Tuning an antibody Fv against a HEPN domain protein

The starting design is an antibody Fv that sits on a mostly helical face of a HEPN domain-containing protein from Planctomycetia, with its heavy chain (HC) making nearly all the contacts and its light chain (LC) at the edge. Everything here about structure and binding comes from computation, not measurement.

Target: MSDTRLMDLEAAWREREIEAAKLVADHPSTGLALRIYALEIRLKTLICKTLAIPFLPRQCKTHAIDELIVFTGFSSELDDPANAGIRQNWELLVDFARNRLNGIRYLPAGALDGDDLALYLSALDDPKDGVWTWLSRHP

Starting Fv: VH: QVQLQQSGPELEKPGASVKISCKASGYTFTDYHMNWVKQSHGKSLEWIGLIYPKAGVTSYNQKFRGKATLTVDKSSSTAYMDLLSLTSEDSAVYFCARTGPRPSDLGYWGSGTPVTVSS VL: DIELTQSPAIMSASPGEKVTMTCSASSSVRSVHWYQQKSGTSPKRWIYDTSNLASGVPGRFSGSGSGNSYSLTISSVEAEDDATYYCQQSSNSPRTFGSGTKVEIK

Predicted starting complex, target first:
């Protein structure tokens, strides 16, 4: 069984981000799904970096971003009152990943409302309180 | 402490529009979603939608698209809901409600704004 | 939309009785929240994430459940518990509420 390497995870989330950027305007459900996949992969890279190892531990081979955040060692930052906005956005994305992400592959194009798209993209990318923004402040 | 002060009762005719306000205090307004909820005649509650004040981004219950419009004024920490083309079915009490630390529950509720649409 | 069915719609109880009300979801949800509303007032968050009591809620209240079936129990009702109790889910958009259980204390 081959190991999941940090360098491959690094390339993979960047590729998902490029793909999402091309798709989100015309194919918002797929574009957002790719952003959440990139987030999952980015969390896995942060786990490897926290542990200072070049491969993903077997115990971290999960799609559950709320489990992955614990293994990064950063989850307690979400409990800081100064990060209340980040916490709101994190929980929104966790709920999406758990409850809606898998189901959108079975729905017709356009099933994700444009207002909902903007809400989830803001949760990722807000300059102060975006989850992606927050995680980018870590090595 | 968190307070949500809503505008007073409205009496309107069918076809009119109304704008309800919800002034927030005691917390950083832009950090939390603001929800709106309809309660008809003290009956069950219907979620109308939410607004994320930082970005002005909204998410609506499909049932209320075209009926309700949610906006904010960040400088006054006030959320607004416009109800358009009123009918007798819009007669209800309307609440604003801020999320708790997580966006899934409604931790703080305004006092409610009664709207009566008379023929 | 996920439909939440509350049962019973109305119940009477005498002080000291144990009461249990249910909230049944049309599809599996991660958790439910409960709100207490007294006549003429705004709802108050009562129980969140299925089993956590909101601040100031007396210990005689408890919540439990998973998947499609949730309940709120009052171990020994008191006169101040006279209210309508609503369950709510946010696992799927739109967020939905149950129709309520009205508890009347004699």
């Amino acid at each position: 069984m081959s190991d999941t390497r940090l360098m491959d995870l690094e390339a993979a989330w960047r590729e998902r981000e490029i793909e999402a950027a091309k798709l989100v305007a015309d194919h918002p459900s797929t574009g957002l799904a790719l952003r959440i996949y990139a987030l999952e992969i980015r969390l896995k890279t942060l786990i490897c970096k926290t542990l200072a190892i070049p491969f993903l531990p077997r115990q971290c081979k999960t799609h559950a971003i709320d489990e992955l955040i614990v293994f990064t060692g950063f989850s307690s930052e979400l409990d800081d009152p100064a990060n209340a906005g980040i916490r709101q956005n994190w929980e929104l994305l966790v709920d999406f990943a758990r409850n809606r992400l898998n189901g959108i592959r079975y729905l017709p194009a356009g099933a994700l409302d444009g207002d909902d798209l903007a809400l989830y993209l803001s949760a990722l990318d807000d300059p102060k309180d975006g989850v992606w923004t927050w995680l980018s402040r870590h090595p | 402490q968190v307070q949500l002060q809503q505008s007073g009762p409205e009496l309107e005719k069918p076809g009119a529009s109304v704008k309800i306000s919800c002034k927030a205090s005691g917390y950083t307004f832009t950090d939390y979603h603001m929800n709106w909820v309809k309660q008809s005649h003290g009956k069950s509650l219907e979620w109308i939608g939410l607004i994320y004040p930082k970005a002005g981004v909204t998410s609506y219950n499909q049932k209320f698209r075209g009926k309700a419009t949610l906006t904010v004024d960040k400088s006054s920490s006030t959320a607004y809901m416009d109800l358009l083309s009123l009918t007798s079915e819009d007669s209800a009490v309307y609440f604003c409600a801020r999320t708790g630390p997580r966006p899934s529950d409604l931790g703080y509720w305004g006092s409610g704004t009664p709207v009566t649409v008379s023929s | 939309d996920i439909e939440l069915t509350q049962s019973p719609a109305i119940m009477s109880a005498s002080p000291g009785e144990k009461v249990t009300m249910t909230c049944s979801a049309s599809s599996s949800v991660r958790s439910v929240h409960w709100y207490q509303q007294k006549s003429g007032t705004s709802p108050k968050r009562w129980i969140y994430d299925t089993s956590n009591l909101a601040s100031g809620v007396p210990g005689r209240f408890s919540g439990s459940g998973s998947g499609n079936s949730y309940s709120l129990t009052i171990s020994s009702v008191e006169a101040e518990d006279d209210a309508t109790y609503y369950c709510q889910q946010s696992s799927n958009s739109p967020r939905t509420f149950g129709s309520g259980t009205k508890v009347e204390i004699k």

Numbering is sequential along each chain. Binder residues carry HC or LC, and unmarked residues belong to the target. CDR-H3 hydrogen-bonds to Gln88 and packs against Glu91 and Leu92, while CDR-H2 covers Leu119 and reaches toward Asp126 and Asp129. Each candidate is built on, and compared with, the best design so far, which I call the baseline.

HC K54N makes the Fv more likely to bind, by the model. In CDR-H2, HC Lys54 lies against Asp126 and forms a salt bridge with Asp129. The shorter, neutral asparagine hydrogen-bonds to Asp126 instead, and HC Asp31 gains a salt bridge with Lys128. This patch carries both charges, so removing a positive charge near Lys128 may outweigh the lost ion pair. The mutation joins the baseline.

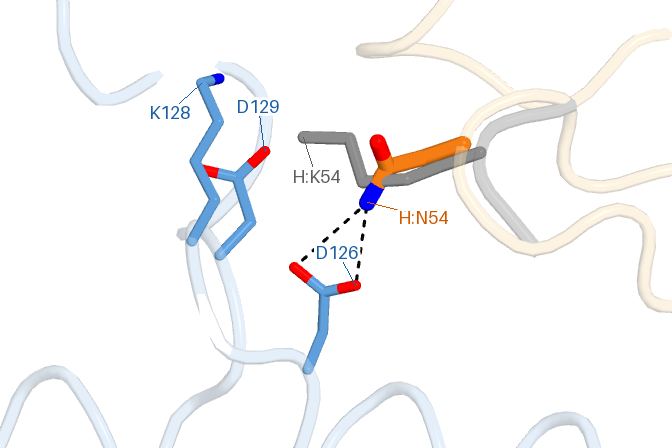
HC K54N beside Asp126, Lys128 and Asp129, with the old side chain gray, the new one orange and target residues blue. Throughout, dashed lines are the polar contacts of just the one model drawn; some don't hold up in repeat predictions, and the text doesn't count them.

For HC S59G/P103L, the predicted effect is strongly negative. The model cannot place this candidate with confidence, so there are no new contacts to read. In the baseline, HC Ser59 hydrogen-bonds to Asp116 and HC Pro103 packs against Glu91 and Leu92. Glycine removes a hydroxyl and leucine removes a ring that restrains CDR-H3, and either could be responsible. The pair is dropped.

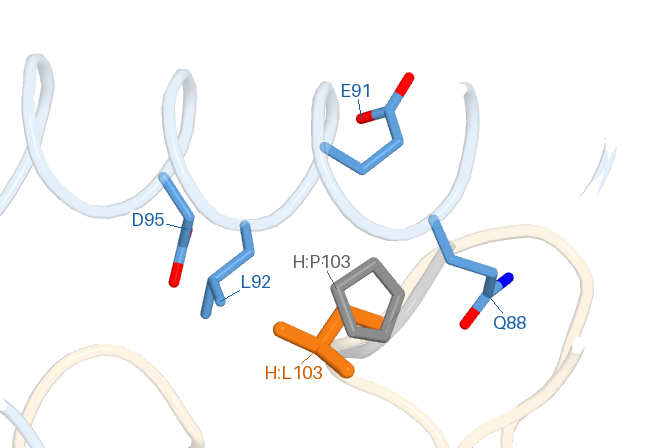
HC P103L with Gln88, Glu91, Leu92 and Asp95.

HC H33Y/LC S31Y is predicted to be helpful. HC His33, in CDR-H1, touches only Leu92, whereas the longer tyrosine also packs on Gln88 and hydrogen-bonds to Asn89. In CDR-L1, LC Ser31 has no stable contact, but tyrosine reaches Asp95 with a hydrogen bond. Nearby, HC Thr30 bonds to Lys128 and HC Tyr52 settles against Asp126. Both new rings plausibly carry a polar tip to a partner that was out of reach, though the credit cannot be divided. Both enter the baseline.

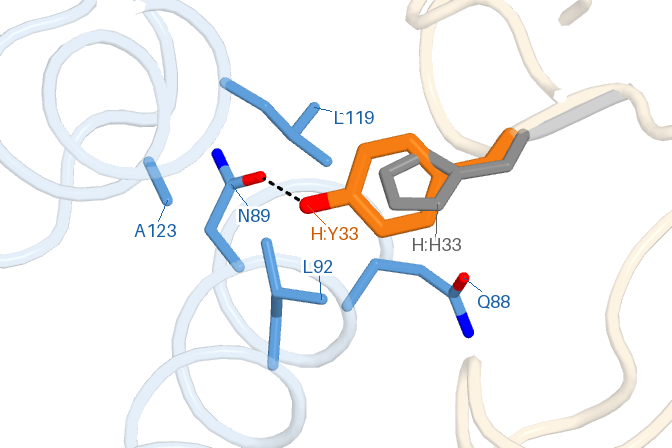
HC H33Y among Gln88, Asn89, Leu92 and Leu119.

With HC Y33W/LC S90N, the model finds binding much less likely. Tryptophan keeps the Leu92 contact but loses tyrosine's packing on Gln88 and its bond to Asn89, and HC Tyr52 comes away from Asp126. LC Asn90, replacing a CDR-L3 serine with no lasting contact, only grazes Asp95. The wider ring may fit poorly, but the LC mutation could also contribute. Neither is kept.

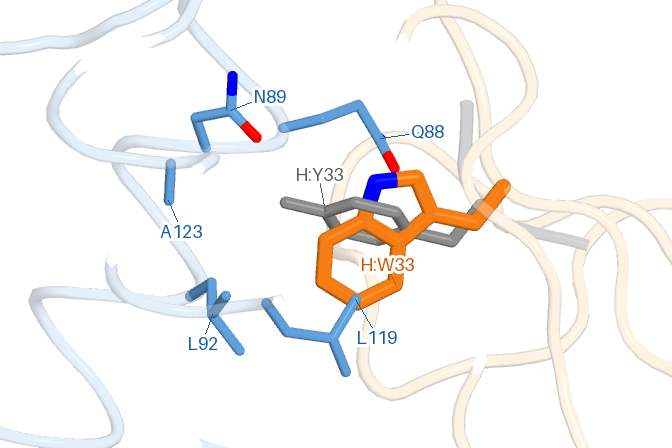
HC Y33W with Gln88, Asn89, Leu92 and Leu119.

HC P103I alone is predicted to be harmful. Isoleucine packs on Glu91 and Leu92 just as proline does, and the candidate even adds HC Tyr33 packing on Leu119 and a backbone hydrogen bond from LC Ser91 to Asn99. The contacts don't explain the loss. Perhaps a beta-branched residue suits the shape of this loop poorly. The baseline stays.

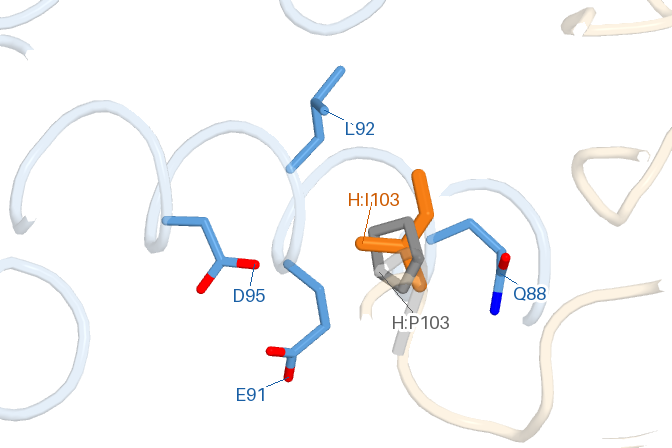
HC P103I near Gln88, Glu91, Leu92 and Asp95.

HC D31F/N54D/LC S93D has a large negative predicted effect, and no reliable pose emerges. Phenylalanine replaces an aspartate that packs on Ala84 and Gly85 and pairs with Lys128, despite lying near Asp129. The new aspartates replace HC Asn54, which bonds to Asp126, and LC Ser93, which brushes Arg100 and Asp116. Losing a salt bridge while adding acids near acids is a plausible cause, but no single mutation can be blamed. All are discarded.

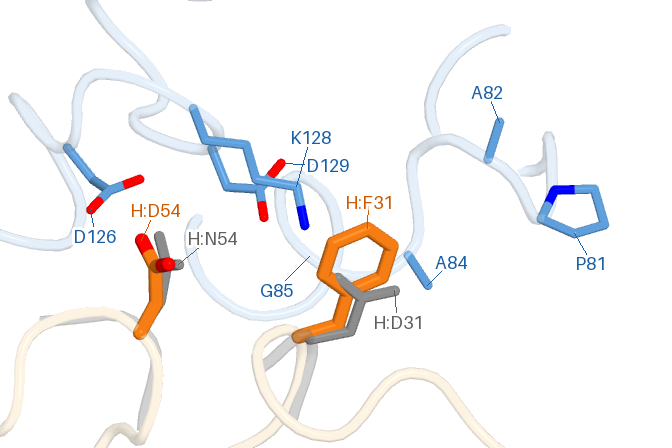
HC D31F/N54D laid onto the baseline's pose, with Ala84, Gly85, Asp126, Lys128 and Asp129.

HC L106F is predicted to be harmless but brings no gain. Neither leucine nor phenylalanine at this CDR-H3 position holds a contact with the target, so the extra aromatic surface presumably has nothing to engage. Leucine stays.

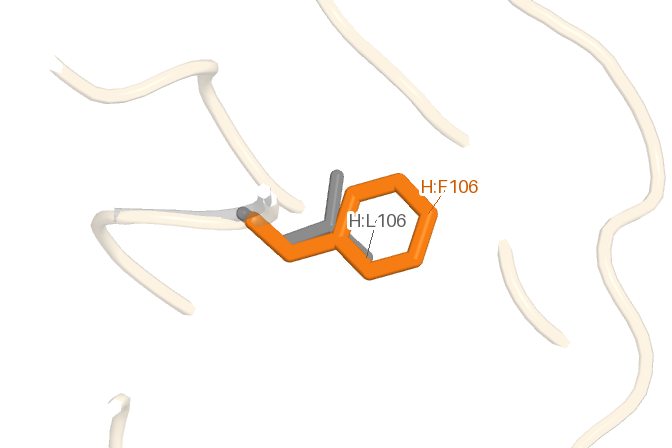
HC L106F, with no target residue close enough to draw.

HC Y52W/N54D/LC S91E leaves predicted binding about level. HC Tyr52 bonds to Asn89 and packs on Ser122 and Asp126, while tryptophan lies against Gly85, Gln88 and Asp129. HC Asp54 replaces the hydrogen bond to Asp126 with a close approach of like charges. LC Glu91 packs on Asn99, which serine only skims, and HC Tyr33 and HC Val57 pick up Leu119 and Ser122, respectively. New packing may offset the lost bonds. The result also shows that N54D can be tolerated in some combinations. The baseline is unchanged.

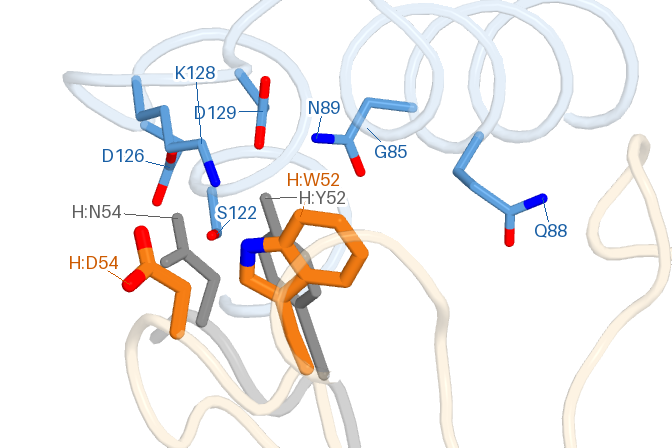
HC Y52W/N54D with Gly85, Gln88, Asn89, Asp126 and Asp129.

By the model, HC Y33I/T58N is far less likely to bind. No trustworthy pose is found. Isoleucine has neither the reach nor the hydroxyl that tyrosine uses at Gln88, Asn89 and Leu92, while HC Thr58 in CDR-H2 is only marginally in touch with Asp115. That makes the lost ring the likelier cause, without proving it. Both are set aside.

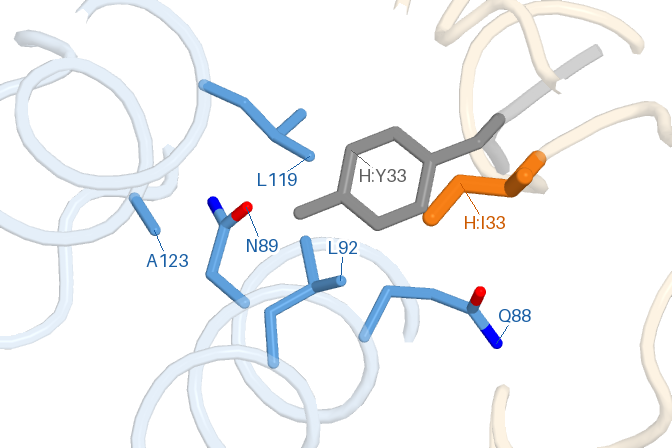
HC Y33I with Gln88, Asn89, Leu92 and Leu119.

The predicted effect of HC G100L/LC S91L is negative. HC Leu100 keeps glycine's backbone bond to Gln88, and LC Leu91 packs on Asn99 where serine hardly reaches. HC Tyr33 gains Leu119 and HC Pro101 gains Arg87. However, HC Arg102 loses its salt bridge with Glu91, HC Tyr32 leaves Gln88 and HC Tyr52 leaves Asp126. A side chain in place of glycine may shift CDR-H3, trading useful contacts for weaker ones. Neither mutation carries forward.

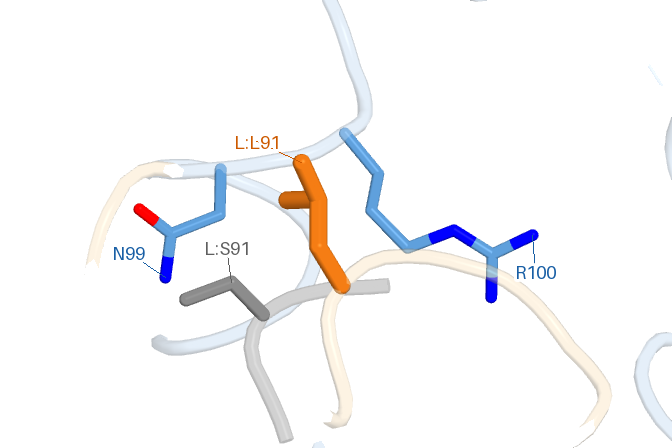
LC S91L beside Asn99 and Arg100.

HC Y33F/Y52N is predicted to be roughly neutral. Both tyrosine bonds to Asn89 disappear, HC Phe33 retains only Leu92, and HC Asn52 makes just glancing contact with Asn89, Leu119 and Ser122. The only gain is HC Val57 packing on Ser122. The contacts don't account for so little change, but the result suggests that bonding to Asn89 is not essential. The baseline holds.

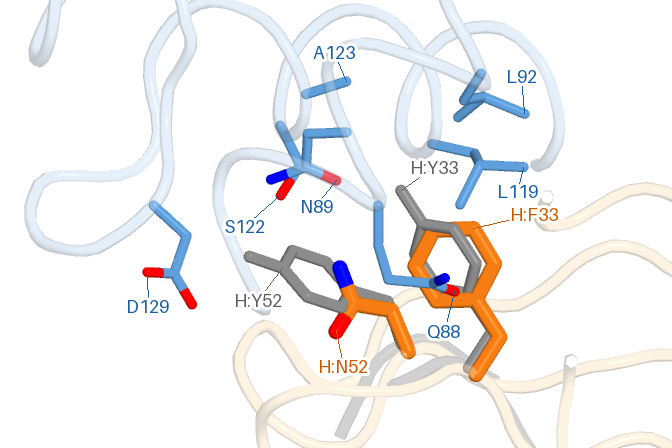
HC Y33F/Y52N with Gln88, Asn89, Leu92, Leu119 and Ser122.

For HC Y52H/P103Y/LC S93F, the predicted effect is positive. HC Tyr103 keeps proline's contacts with Glu91 and Leu92 and extends to Gln88. LC Phe93 packs on Leu92 and Leu119, replacing a serine that scarcely meets the target. HC Tyr33 also reaches Leu119, and HC Val57 reaches Ser122.

There are costs. HC His52 gives up tyrosine's bond and packing and merely brushes Asn89. HC Thr30 and HC Asn54 lose their bonds to Lys128 and Asp126, HC Asp31 leaves Gly85, and HC Arg102 sits near the like-charged Arg87. My reading is that covering the hydrophobic leucines with aromatic rings is worth more than these polar contacts, though no mutation is tested alone. All three join the baseline.

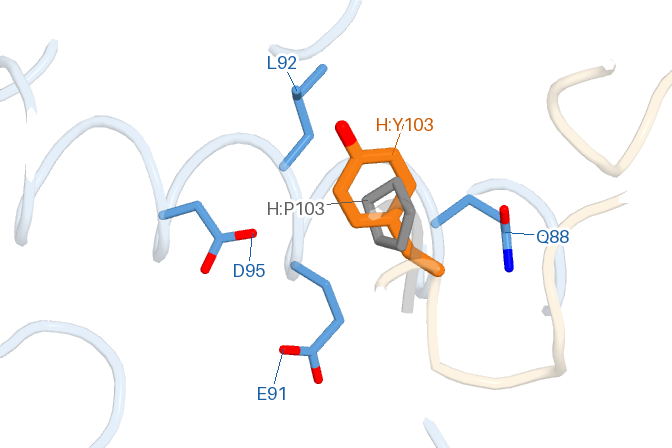
HC P103Y with Gln88, Glu91, Leu92 and Asp95.

HC Y33F/A55F lowers the modelled likelihood of binding. HC Phe33 keeps Gln88 and Leu119 and adds Leu92, but cannot hydrogen-bond to Asn89. In CDR-H2, HC Phe55 packs on Asp126 and Pro127, where alanine only skirts Ser122 and Asp126. HC Asn54 regains its bond to Asp126, while HC Val57 loses Ser122. Since Y33F was tolerated in another pairing, the cause may be the bulk at HC position 55, or a greater need for the hydroxyl in this setting. The pair is not kept.

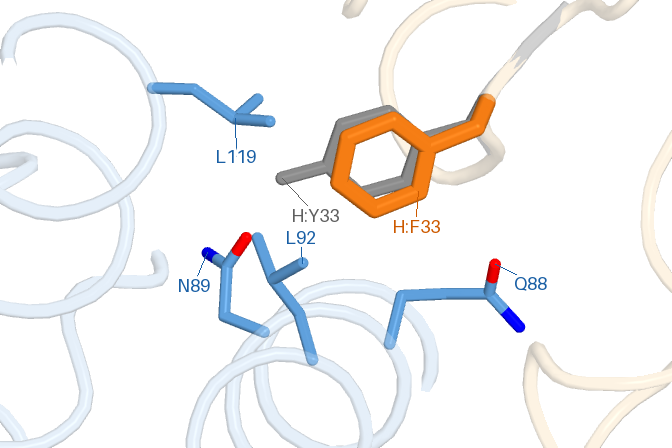
HC Y33F with Gln88, Asn89, Leu92 and Leu119.

HC N54L makes little difference to predicted binding. In this baseline the asparagine hardly reaches Asp126, and leucine packs against Lys128 and Asp129 instead. Nonpolar contact with charged residues probably earns little, and there is no firm hydrogen bond to lose. Asparagine stays.

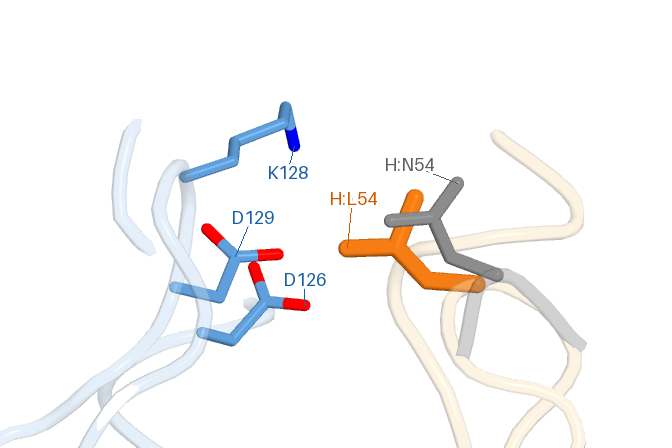
HC N54L beside Asp126, Lys128 and Asp129.

The best design overall carries HC H33Y/Y52H/K54N/P103Y and LC S31Y/S93F. By the model it is far more likely to bind than the starting Fv, and its interface is predicted with confidence.

Final Fv: VH: QVQLQQSGPELEKPGASVKISCKASGYTFTDYYMNWVKQSHGKSLEWIGLIHPNAGVTSYNQKFRGKATLTVDKSSSTAYMDLLSLTSEDSAVYFCARTGPRYSDLGYWGSGTPVTVSS VL: DIELTQSPAIMSASPGEKVTMTCSASSSVRYVHWYQQKSGTSPKRWIYDTSNLASGVPGRFSGSGSGNSYSLTISSVEAEDDATYYCQQSSNFPRTFGSGTKVEIK

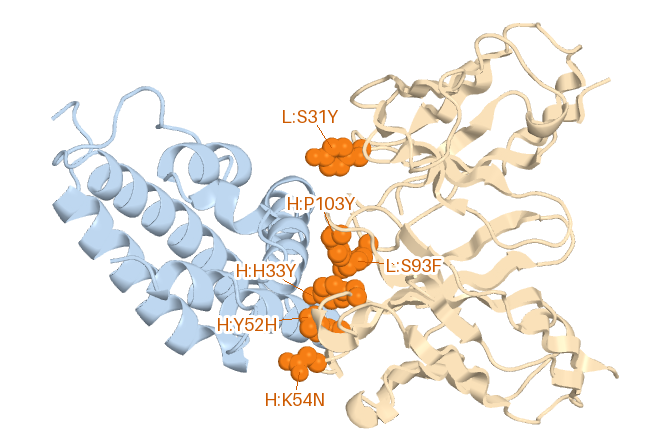
The whole final complex, with the target pale blue, the binder pale orange and side chains that differ from the start as orange spheres.

On this target, the predictions favor aromatic packing around Gln88, Leu92 and Leu119, supplied by HC Tyr33, HC Tyr103 and LC Phe93, with HC Leu50 and HC Val57 also covering Leu119. Gln88 takes hydrogen bonds from HC Thr99 and the backbone of HC Gly100 and HC Pro101. Tyrosine is the best-supported choice at HC position 33, where it also reaches Asn89.

Around that center, the favored design matches charges and polar groups. HC Arg102 pairs with Glu91, LC Arg30 with Glu91 and Asp95, framework HC Arg65 with Asp113 and Asp115, and HC Asp31 with Lys128. HC Ser59 bonds to Asp116 and LC Asn92 to Arg100. HC positions 52 and 54 look more forgiving, with a neutral residue preferred over lysine at 54.

The predictions argue against isoleucine at HC position 103 and see no benefit in extra bulk at HC position 106. With less certainty, because these mutations came in groups, they also discourage tryptophan or isoleucine at HC position 33, large side chains at HC positions 55 and 100, and removing the polar groups of HC Asp31 and HC Ser59.